User: The target is the bacterial UPF0235 protein GXY28_01880.

Target sequence: MWIRPEGDGTLLVCRIHPNARKDSIDGPRQDALSIHLNAPAVEGKANKALVQLLAKKMRIAKSKIAIRTGEKGKTKVLAVSGLAPREVAESLGLSLPPSRRDTPAE

Starting minibinder: SPSRREARRIERAYEELAEFIREAAKENGVSEKDTEDVIEMLRIIMKEYLEERREESFRFGLNVMLYALKQDLGFDEKELEKFREMFLAVLQ

This is the structural model for those sequences.
């Protein structure tokens, strides 16, 4: 599941595709949020572009977004402070997945 | 703070999981860089578990690892199931 609550905020599982022609938030793909970035995959440039894109979409300060793990890899977990999962999903134009509790496999 | 015994148990579990990842990734023809990037994710997850002991967060870490092992390192279902078993054994 690509999105979940943590404290007063949200965790996102993201799959990052650098060197794209333009930034885009593609939506959930196989339990991660697929994101293309017009940024090179070098020395944190993709990470900076990722945080900036998400902060702009959510209308929050960049300091509210931290890379929890996967800083150097293609799969990253991001922590968003102060926005619940519904708020994050709405700001990104995405639907929340159904609750895992009491929700059998489709 | 965690006891020395518990810290050693978690560190040994991390080392066993990391070695399993390296062996499987090598057989799958994956670069050492991609492999070590995923192992660093494991290190952070295991460190957070040792420090906070939150089972729900650890199980979320499993889901993140399974995604990365499949998508980034090419693990098949048998390799993923073995990793799951080894990873969840830490909770015992």
């Amino acid at each position: 599941m690509w999105i979940r609550p943590e404290g007063d905020g949200t965790l996102l599982v993201c799959r990052i595709h650098p060197n794209a022609r333009k930034d885009s938030i593609d939506g959930p793909r196989q339990d991660a949020l697929s994101i293309h970035l017009n940024a090179p995959a070098v020395e944190g440039k993709a990470n900076k572009a990722l945080v900036q894109l998400l902060a702009k979409k959510m209308r929050i300060a960049k300091s509210k977004i931290a890379i929890r793990t996967g800083e150097k890899g293609k799969t990253k977990v991001l922590a968003v402070s102060g926005l619940a999962p519904r708020e994050v999903a709405e700001s990104l134009g995405l639907s929340l997945p159904p609750s895992r509790r009491d929700t059998p496999a489709e | 703070s965690p006891s020395r015994r518990e810290a050693r148990r978690i560190e040994r579990a991390y080392e066993e999981l990391a070695e399993f990842i390296r062996e499987a990734a090598k057989e799958n023809g994956v670069s050492e860089k991609d492999t070590e990037d995923v192992i660093e994710m494991l290190r952070i997850i295991m460190k957070e578990y040792l420090e906070e002991r939150r089972e729900e967060s650890f199980r979320f870490g499993l889901n993140v690892m399974l995604y990365a092992l499949k998508q980034d390192l090419g693990f098949d279902e048998k390799e993923l199931e073995k990793f799951r078993e080894m990873f969840l054994a830490v909770l015992q």

Model: All the complexes here are computed models, and the binding outcomes drawn from them are predictions, not measurements.

User: What does p.Asp37Gly do in the binder's second helix?

Model: The mutant scores about level with the starting design, so the swap is not kept. Asp37 rests against the target's loop residues Lys72 and Gly73, whereas glycine only grazes Lys72. That packing appears to contribute little.

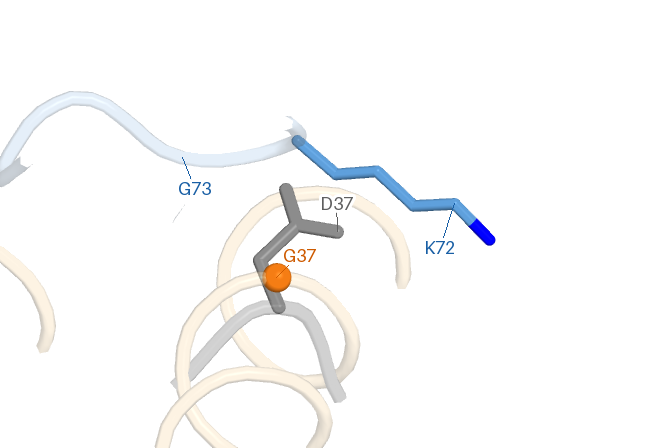
The p.Asp37Gly swap beside target Lys72 and Gly73, with the old side chain in gray, the new in orange and target residues in blue. Dashes in these pictures mark polar contacts in a single prediction; only those that persist from model to model count as bonds in the text.

User: And p.Tyr67Asn, in the third helix?

Model: That is a large predicted loss. Tyr67 lies against target Arg15, Gln30, Asp31, Ala32 and Thr75, while asparagine offers just a hydrogen bond from its backbone to Thr75. Contacts shift elsewhere too, including a new salt bridge from binder Glu48 to target Arg68, but these apparently cannot replace the broad aromatic ring.

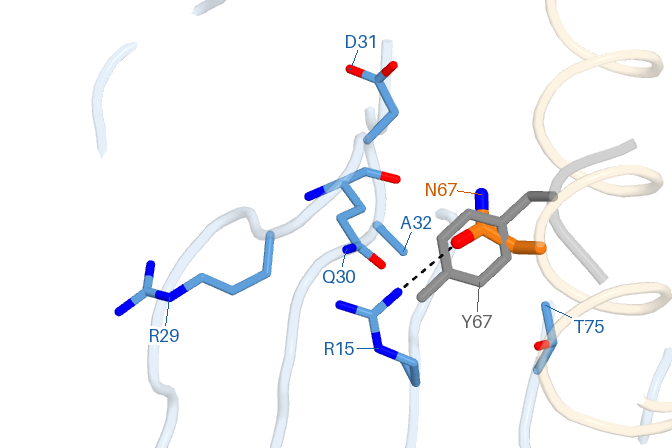
The p.Tyr67Asn swap with target Arg15, Gln30, Asp31, Ala32 and Thr75.

User: How does p.Glu40Asp fare in the second helix?

Model: It scores above the start and becomes the best design so far. The swap keeps the negative charge and shortens the side chain by one carbon. Both residues only brush target Thr69, so the contacts do not explain the gain.

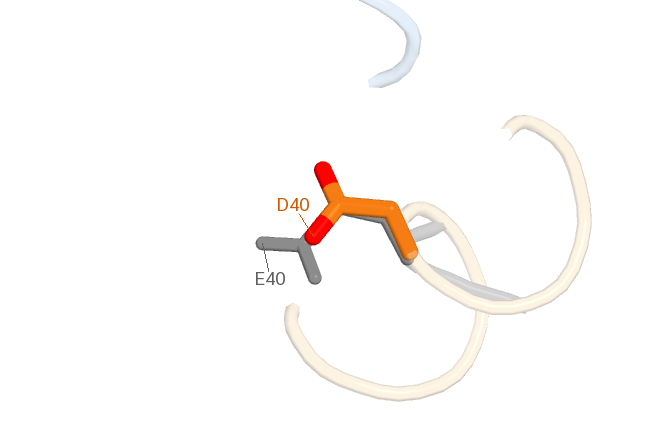
The p.Glu40Asp swap, with no target residue near enough to be drawn.

User: What about p.Gln71Arg in the third helix?

Model: The predicted effect is negative, and Gln71 stays. Arginine preserves glutamine's hydrogen bond to target Gln30 and adds packing there, but it also brings a positive charge close to target Arg15. Repulsion between the two probably outweighs the extra contact.

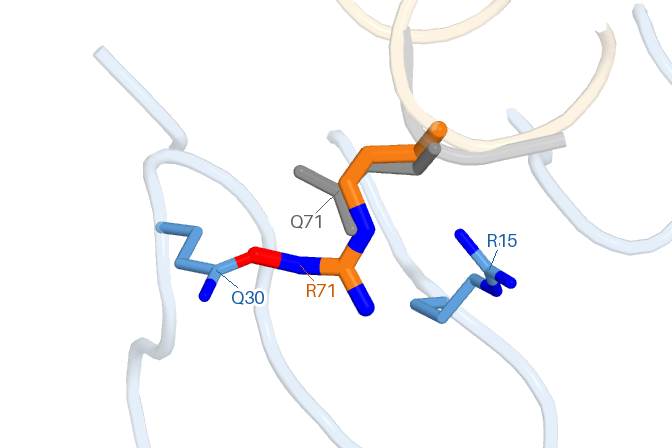
The p.Gln71Arg swap near target Arg15 and Gln30.

User: What happens next door with p.Asp72Ala?

Model: This mutant scores far below the best design so far. Asp72 forms a salt bridge with target Arg15 and a hydrogen bond with target Thr75, and alanine's methyl group can supply neither. No reliable bound arrangement emerges, which suggests that the aspartate helps anchor the binder.

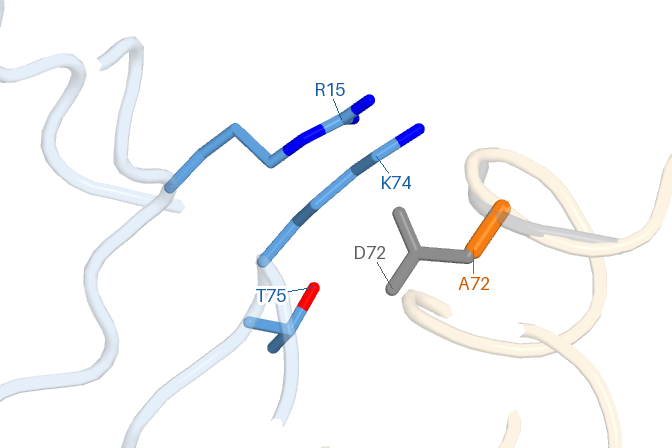
The p.Asp72Ala mutant overlaid on the earlier design's pose, with target Arg15, Lys74 and Thr75.

User: How does p.Phe60Tyr compare, earlier in that helix?

Model: It brings a large predicted loss. Phe60 sits against Arg4, Leu11 and Val13 on the target's strands. Tyrosine keeps the first two but loses Val13, and a salt bridge gained between binder Asp34 and target Lys74 does not compensate. The added hydroxyl may prevent the ring from settling onto this largely nonpolar patch.

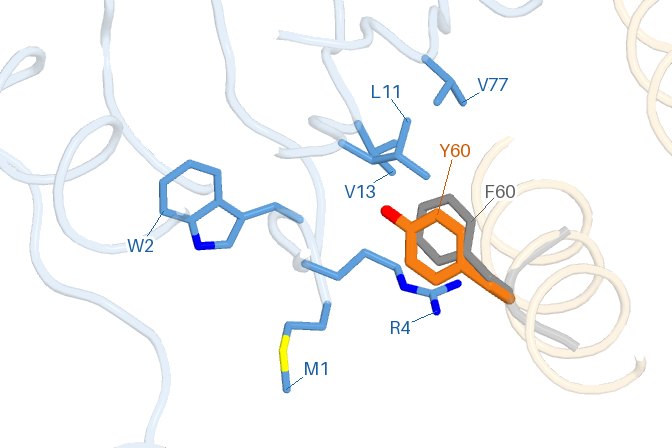
The p.Phe60Tyr swap among target Arg4, Leu11, Val13 and Val77.

User: What comes of p.Glu27Lys/p.Asp37Gly/p.Tyr67Asn, spanning the first three helices?

Model: The predicted effect is strongly negative. Position 27 has no stable target contact with either residue, and Gly37 gives up the packing on target Lys72 and Gly73. Asn67 merely skims the surface that tyrosine covers, and binder Gln71 loses its hydrogen bond to target Gln30. Removing Tyr67 is the likeliest cause, since that swap alone is very costly in the starting design.

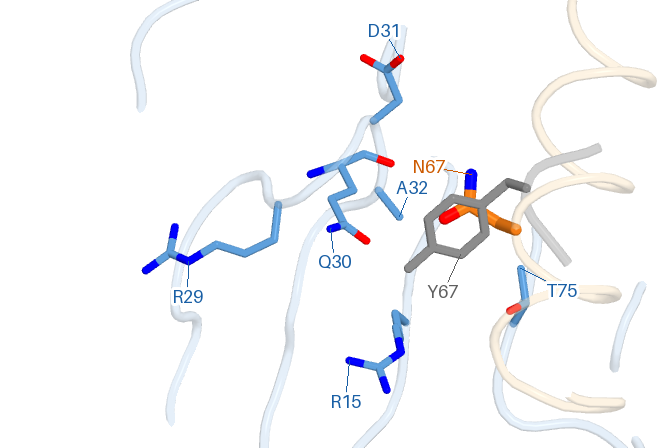
The p.Tyr67Asn swap within the combined mutant, beside target Arg15, Gln30, Asp31, Ala32 and Thr75.

User: And p.Ser57Leu, in the third helix?

Model: This is a predicted gain, so Leu57 joins Asp40 in the best design so far. Serine has only a glancing contact with target Arg4, while leucine also reaches Leu11 and Arg68, still lightly. In a nearby binder loop, Arg54 gains a salt bridge to target Glu6, though it also approaches the positive Arg68. The benefit may come from that bridge, the added nonpolar surface, or both.

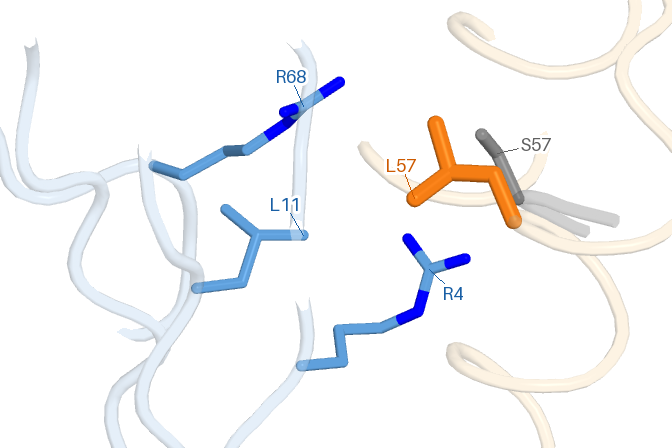
The p.Ser57Leu swap with target Arg4, Leu11 and Arg68.

User: What does p.Asp37Gly/p.Met41Leu/p.Ile44Gly do, all in the second helix?

Model: It scores above the best design so far, and all three swaps carry forward. Leu41 retains methionine's packing against target Gly70 and Thr75, and adds both packing and a hydrogen bond from its own backbone to target Thr69. The glycines keep only faint contact where Asp37 meets target Lys72 and Gly73 and Ile44 meets Thr69.

Meanwhile, binder Asp40 now hydrogen bonds to the backbone of target Glu71 and Lys72 and leans on Lys72. Smaller side chains may let the helix fit this loop more closely, but no single swap can take the credit.

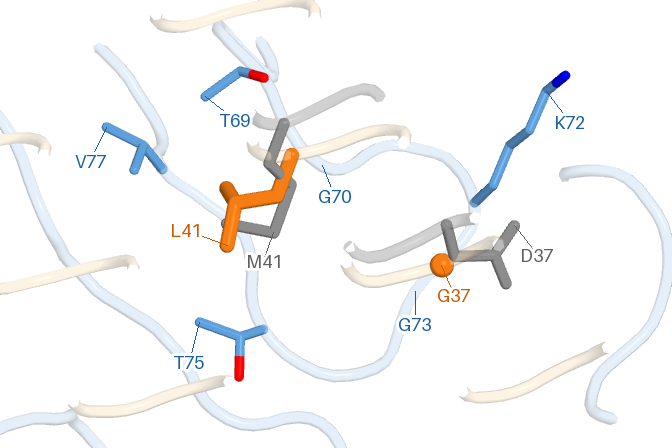
The p.Met41Leu and p.Asp37Gly swaps beside target Thr69, Gly70, Lys72, Gly73 and Thr75.

User: What is the effect of p.Val64Asp in the third helix?

Model: The predicted loss is large. Val64 nestles against target Val13 and Val77, and with aspartate the binder cannot be placed with confidence. Burying a charge against these valines would strip away its water without providing a polar partner, a likely reason for the loss.

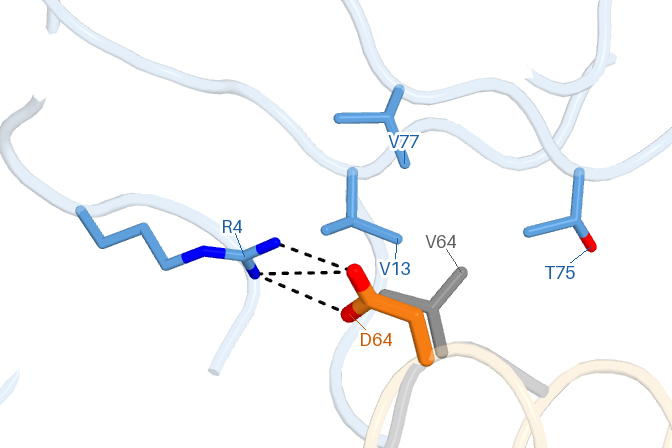
The p.Val64Asp swap with target Arg4, Val13, Thr75 and Val77.

User: How about p.Gly37Glu/p.Asp40His/p.Tyr67His?

Model: That mutant scores far below the best design so far. Glu37 restores packing against target Lys72 and Gly73. His40 still touches Lys72 but lacks aspartate's hydrogen bonds to the loop backbone. His67 keeps much of tyrosine's footprint, losing target Asp31 while bonding to the backbone of target Gln30. Binder Asp34 also loses its salt bridge, and Leu41 its hydrogen bond, so the damage may be spread over both helices.

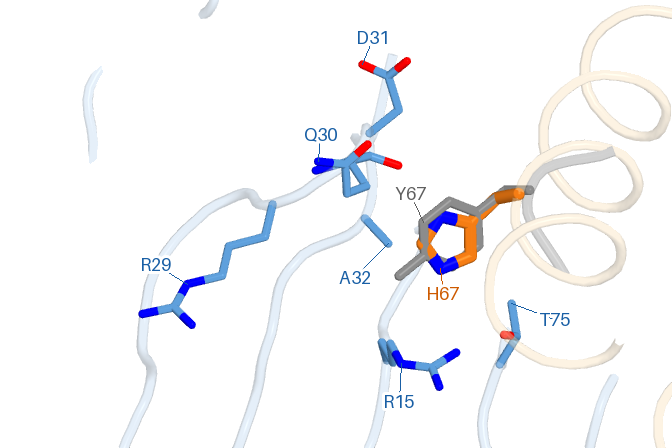
The p.Tyr67His swap near target Arg15, Gln30, Asp31, Ala32 and Thr75.

User: And p.Leu41Glu/p.Arg54Asn/p.Tyr67Leu?

Model: The predicted effect is sharply negative, with no dependable model of the bound state. The swaps put a charge where Leu41 meets target Thr69, Gly70 and Thr75, remove the charge that pairs with target Glu6, and take away the ring beside target Arg15. Any of these could matter, and their effects cannot be separated here.

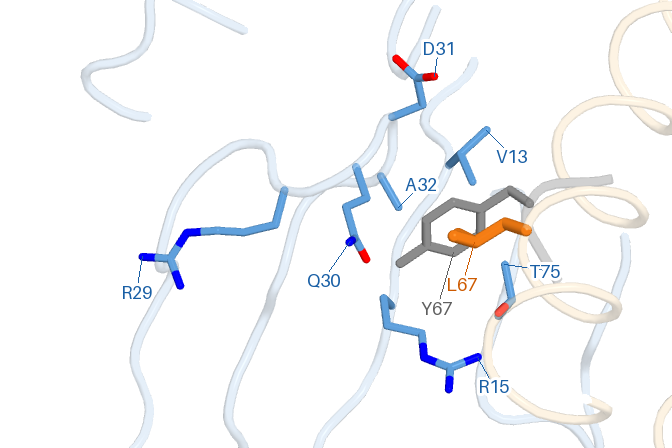
The p.Tyr67Leu swap with target Val13, Arg15, Asp31, Ala32 and Thr75.

User: Where does p.Asp72Tyr land?

Model: It scores far below the best design so far. There, Asp72 pairs with target Arg15, hydrogen bonds to Thr75 and rests against Lys74. Tyrosine, like alanine, leaves the binder's placement uncertain. Since both a small and a bulky neutral residue fare badly, the site seems to need the carboxylate.

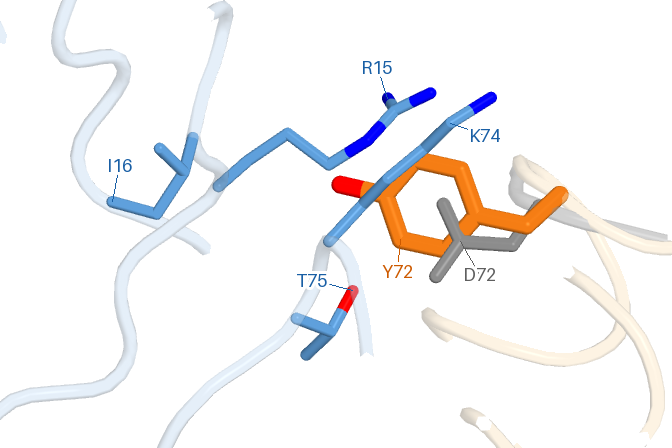
The p.Asp72Tyr mutant superimposed on the earlier design's pose, with target Arg15, Ile16, Lys74 and Thr75.

User: What follows from p.Asp40Asn/p.Arg54Gly/p.Glu56Ile?

Model: A large predicted loss follows. Asn40 preserves the hydrogen bonds to the backbone of target Glu71 and Lys72 and adds contacts with Thr69 and Gly70. Position 56, in the third helix, hardly reaches target Arg4 either way. Gly54 loses the salt bridge to target Glu6, and binder Asp72 slips off target Lys74. The missing bridge or a looser binder loop could contribute, but the contacts do not clearly account for so large a drop.

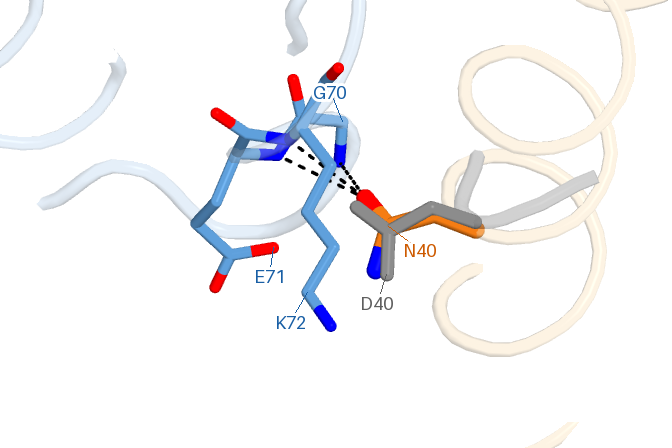
The p.Asp40Asn swap beside target Gly70, Glu71 and Lys72.

User: What about p.Ile45Met in the second helix?

Model: The prediction is essentially unchanged, and Ile45 stays. Isoleucine grazes target Thr69, and methionine adds only a light touch on target Val77. Either nonpolar side chain seems acceptable at this margin of the interface.

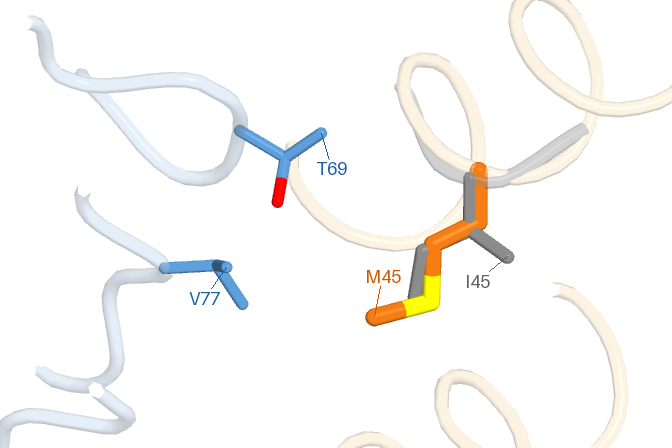
The p.Ile45Met swap near target Thr69 and Val77.

User: How does p.Phe60Thr turn out?

Model: It gives a large predicted loss. Threonine keeps the contact with target Arg4 but loses Leu11 and Val13, probably because it is too short to span the patch beneath the phenyl ring. A new hydrogen bond from the backbone of binder Asp40 to target Thr69 does not make up the difference.

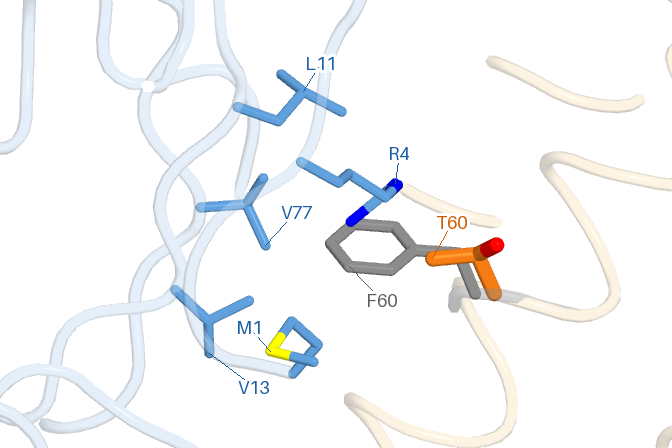
The p.Phe60Thr swap with target Arg4, Leu11, Val13 and Val77.

User: And p.Leu41Thr/p.Phe60Met/p.Asp72Glu?

Model: Together they score far below the best design so far. Of leucine's contacts, Thr41 retains only target Gly70. Met60 reaches target Arg4, Leu11 and Val77 but misses Val13, as tyrosine and threonine do. Glu72 still touches target Lys74 and bonds to Thr75, yet loses the salt bridge to Arg15 despite keeping its charge. Side-chain length may therefore matter there, although this mutant isolates none of the swaps.

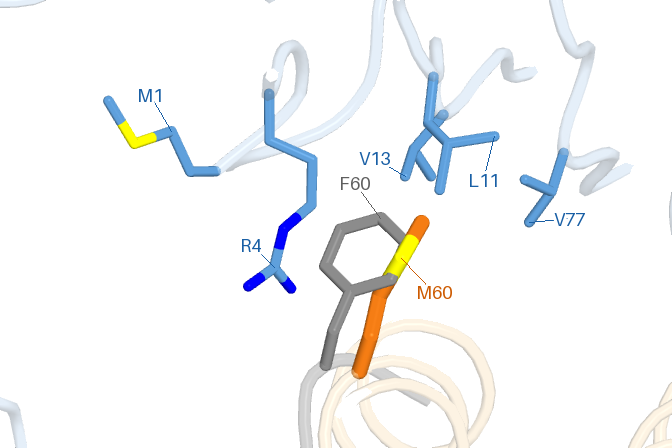
The p.Phe60Met swap among target Arg4, Leu11, Val13 and Val77.

User: What does p.Glu52Leu do in the second helix?

Model: Its predicted effect is about neutral, and it is not kept. Glu52 has no persistent target contact, and leucine only brushes target Arg68, so the position seems too peripheral for this swap to matter.

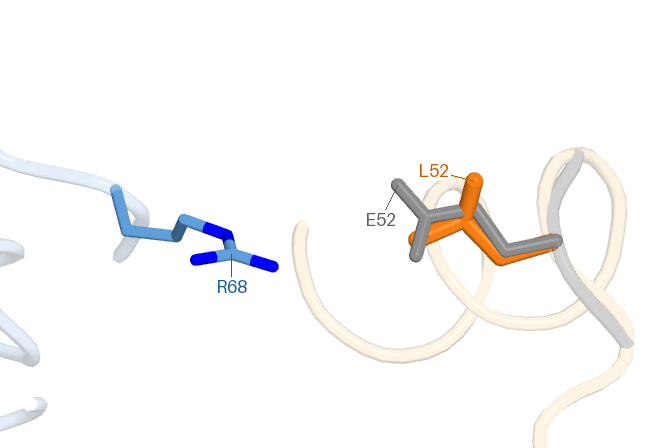
The p.Glu52Leu swap beside target Arg68.

User: Which design is best overall?

Model: The one carrying p.Asp37Gly/p.Glu40Asp/p.Met41Leu/p.Ile44Gly/p.Ser57Leu scores far above the start and has a confidently predicted interface.

Its sequence: SPSRREARRIERAYEELAEFIREAAKENGVSEKDTEGVIDLLRGIMKEYLEERREELFRFGLNVMLYALKQDLGFDEKELEKFREMFLAVLQ

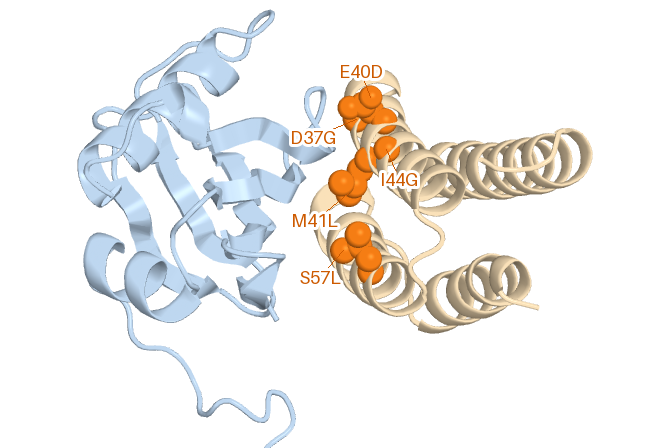
The whole final complex, with the target in pale blue, the binder in pale orange and side chains that differ from the start as orange spheres.

User: What does this target want from a binder?

Model: The predictions favor a third helix that combines nonpolar packing with well-placed polar groups. Binder Phe60 and Val64 cover the target's Leu11, Val13 and Val77, and Tyr67 spreads its ring across target Arg15, Asp31, Ala32 and Thr75. The short, acidic Asp72 engages target Arg15 and Thr75, while neutral Gln71 bonds to target Gln30.

On the second helix, they favor Asp40 and Leu41 against the target's Thr69 to Lys72 stretch, together with glycines at 37 and 44, though Leu41 and the glycines show a gain only as a set. Leu57 is also favored over serine. Salt bridges from binder Asp34, Glu48 and Arg54 to target Lys74, Arg68 and Glu6, respectively, complete the modelled interface, but their individual worth is untested.

The changes the predictions weigh against most clearly are a charge at binder position 64, a positive residue at 71 beside target Arg15, and replacement of Phe60, Tyr67 or Asp72, even by a swap as modest as phenylalanine to tyrosine.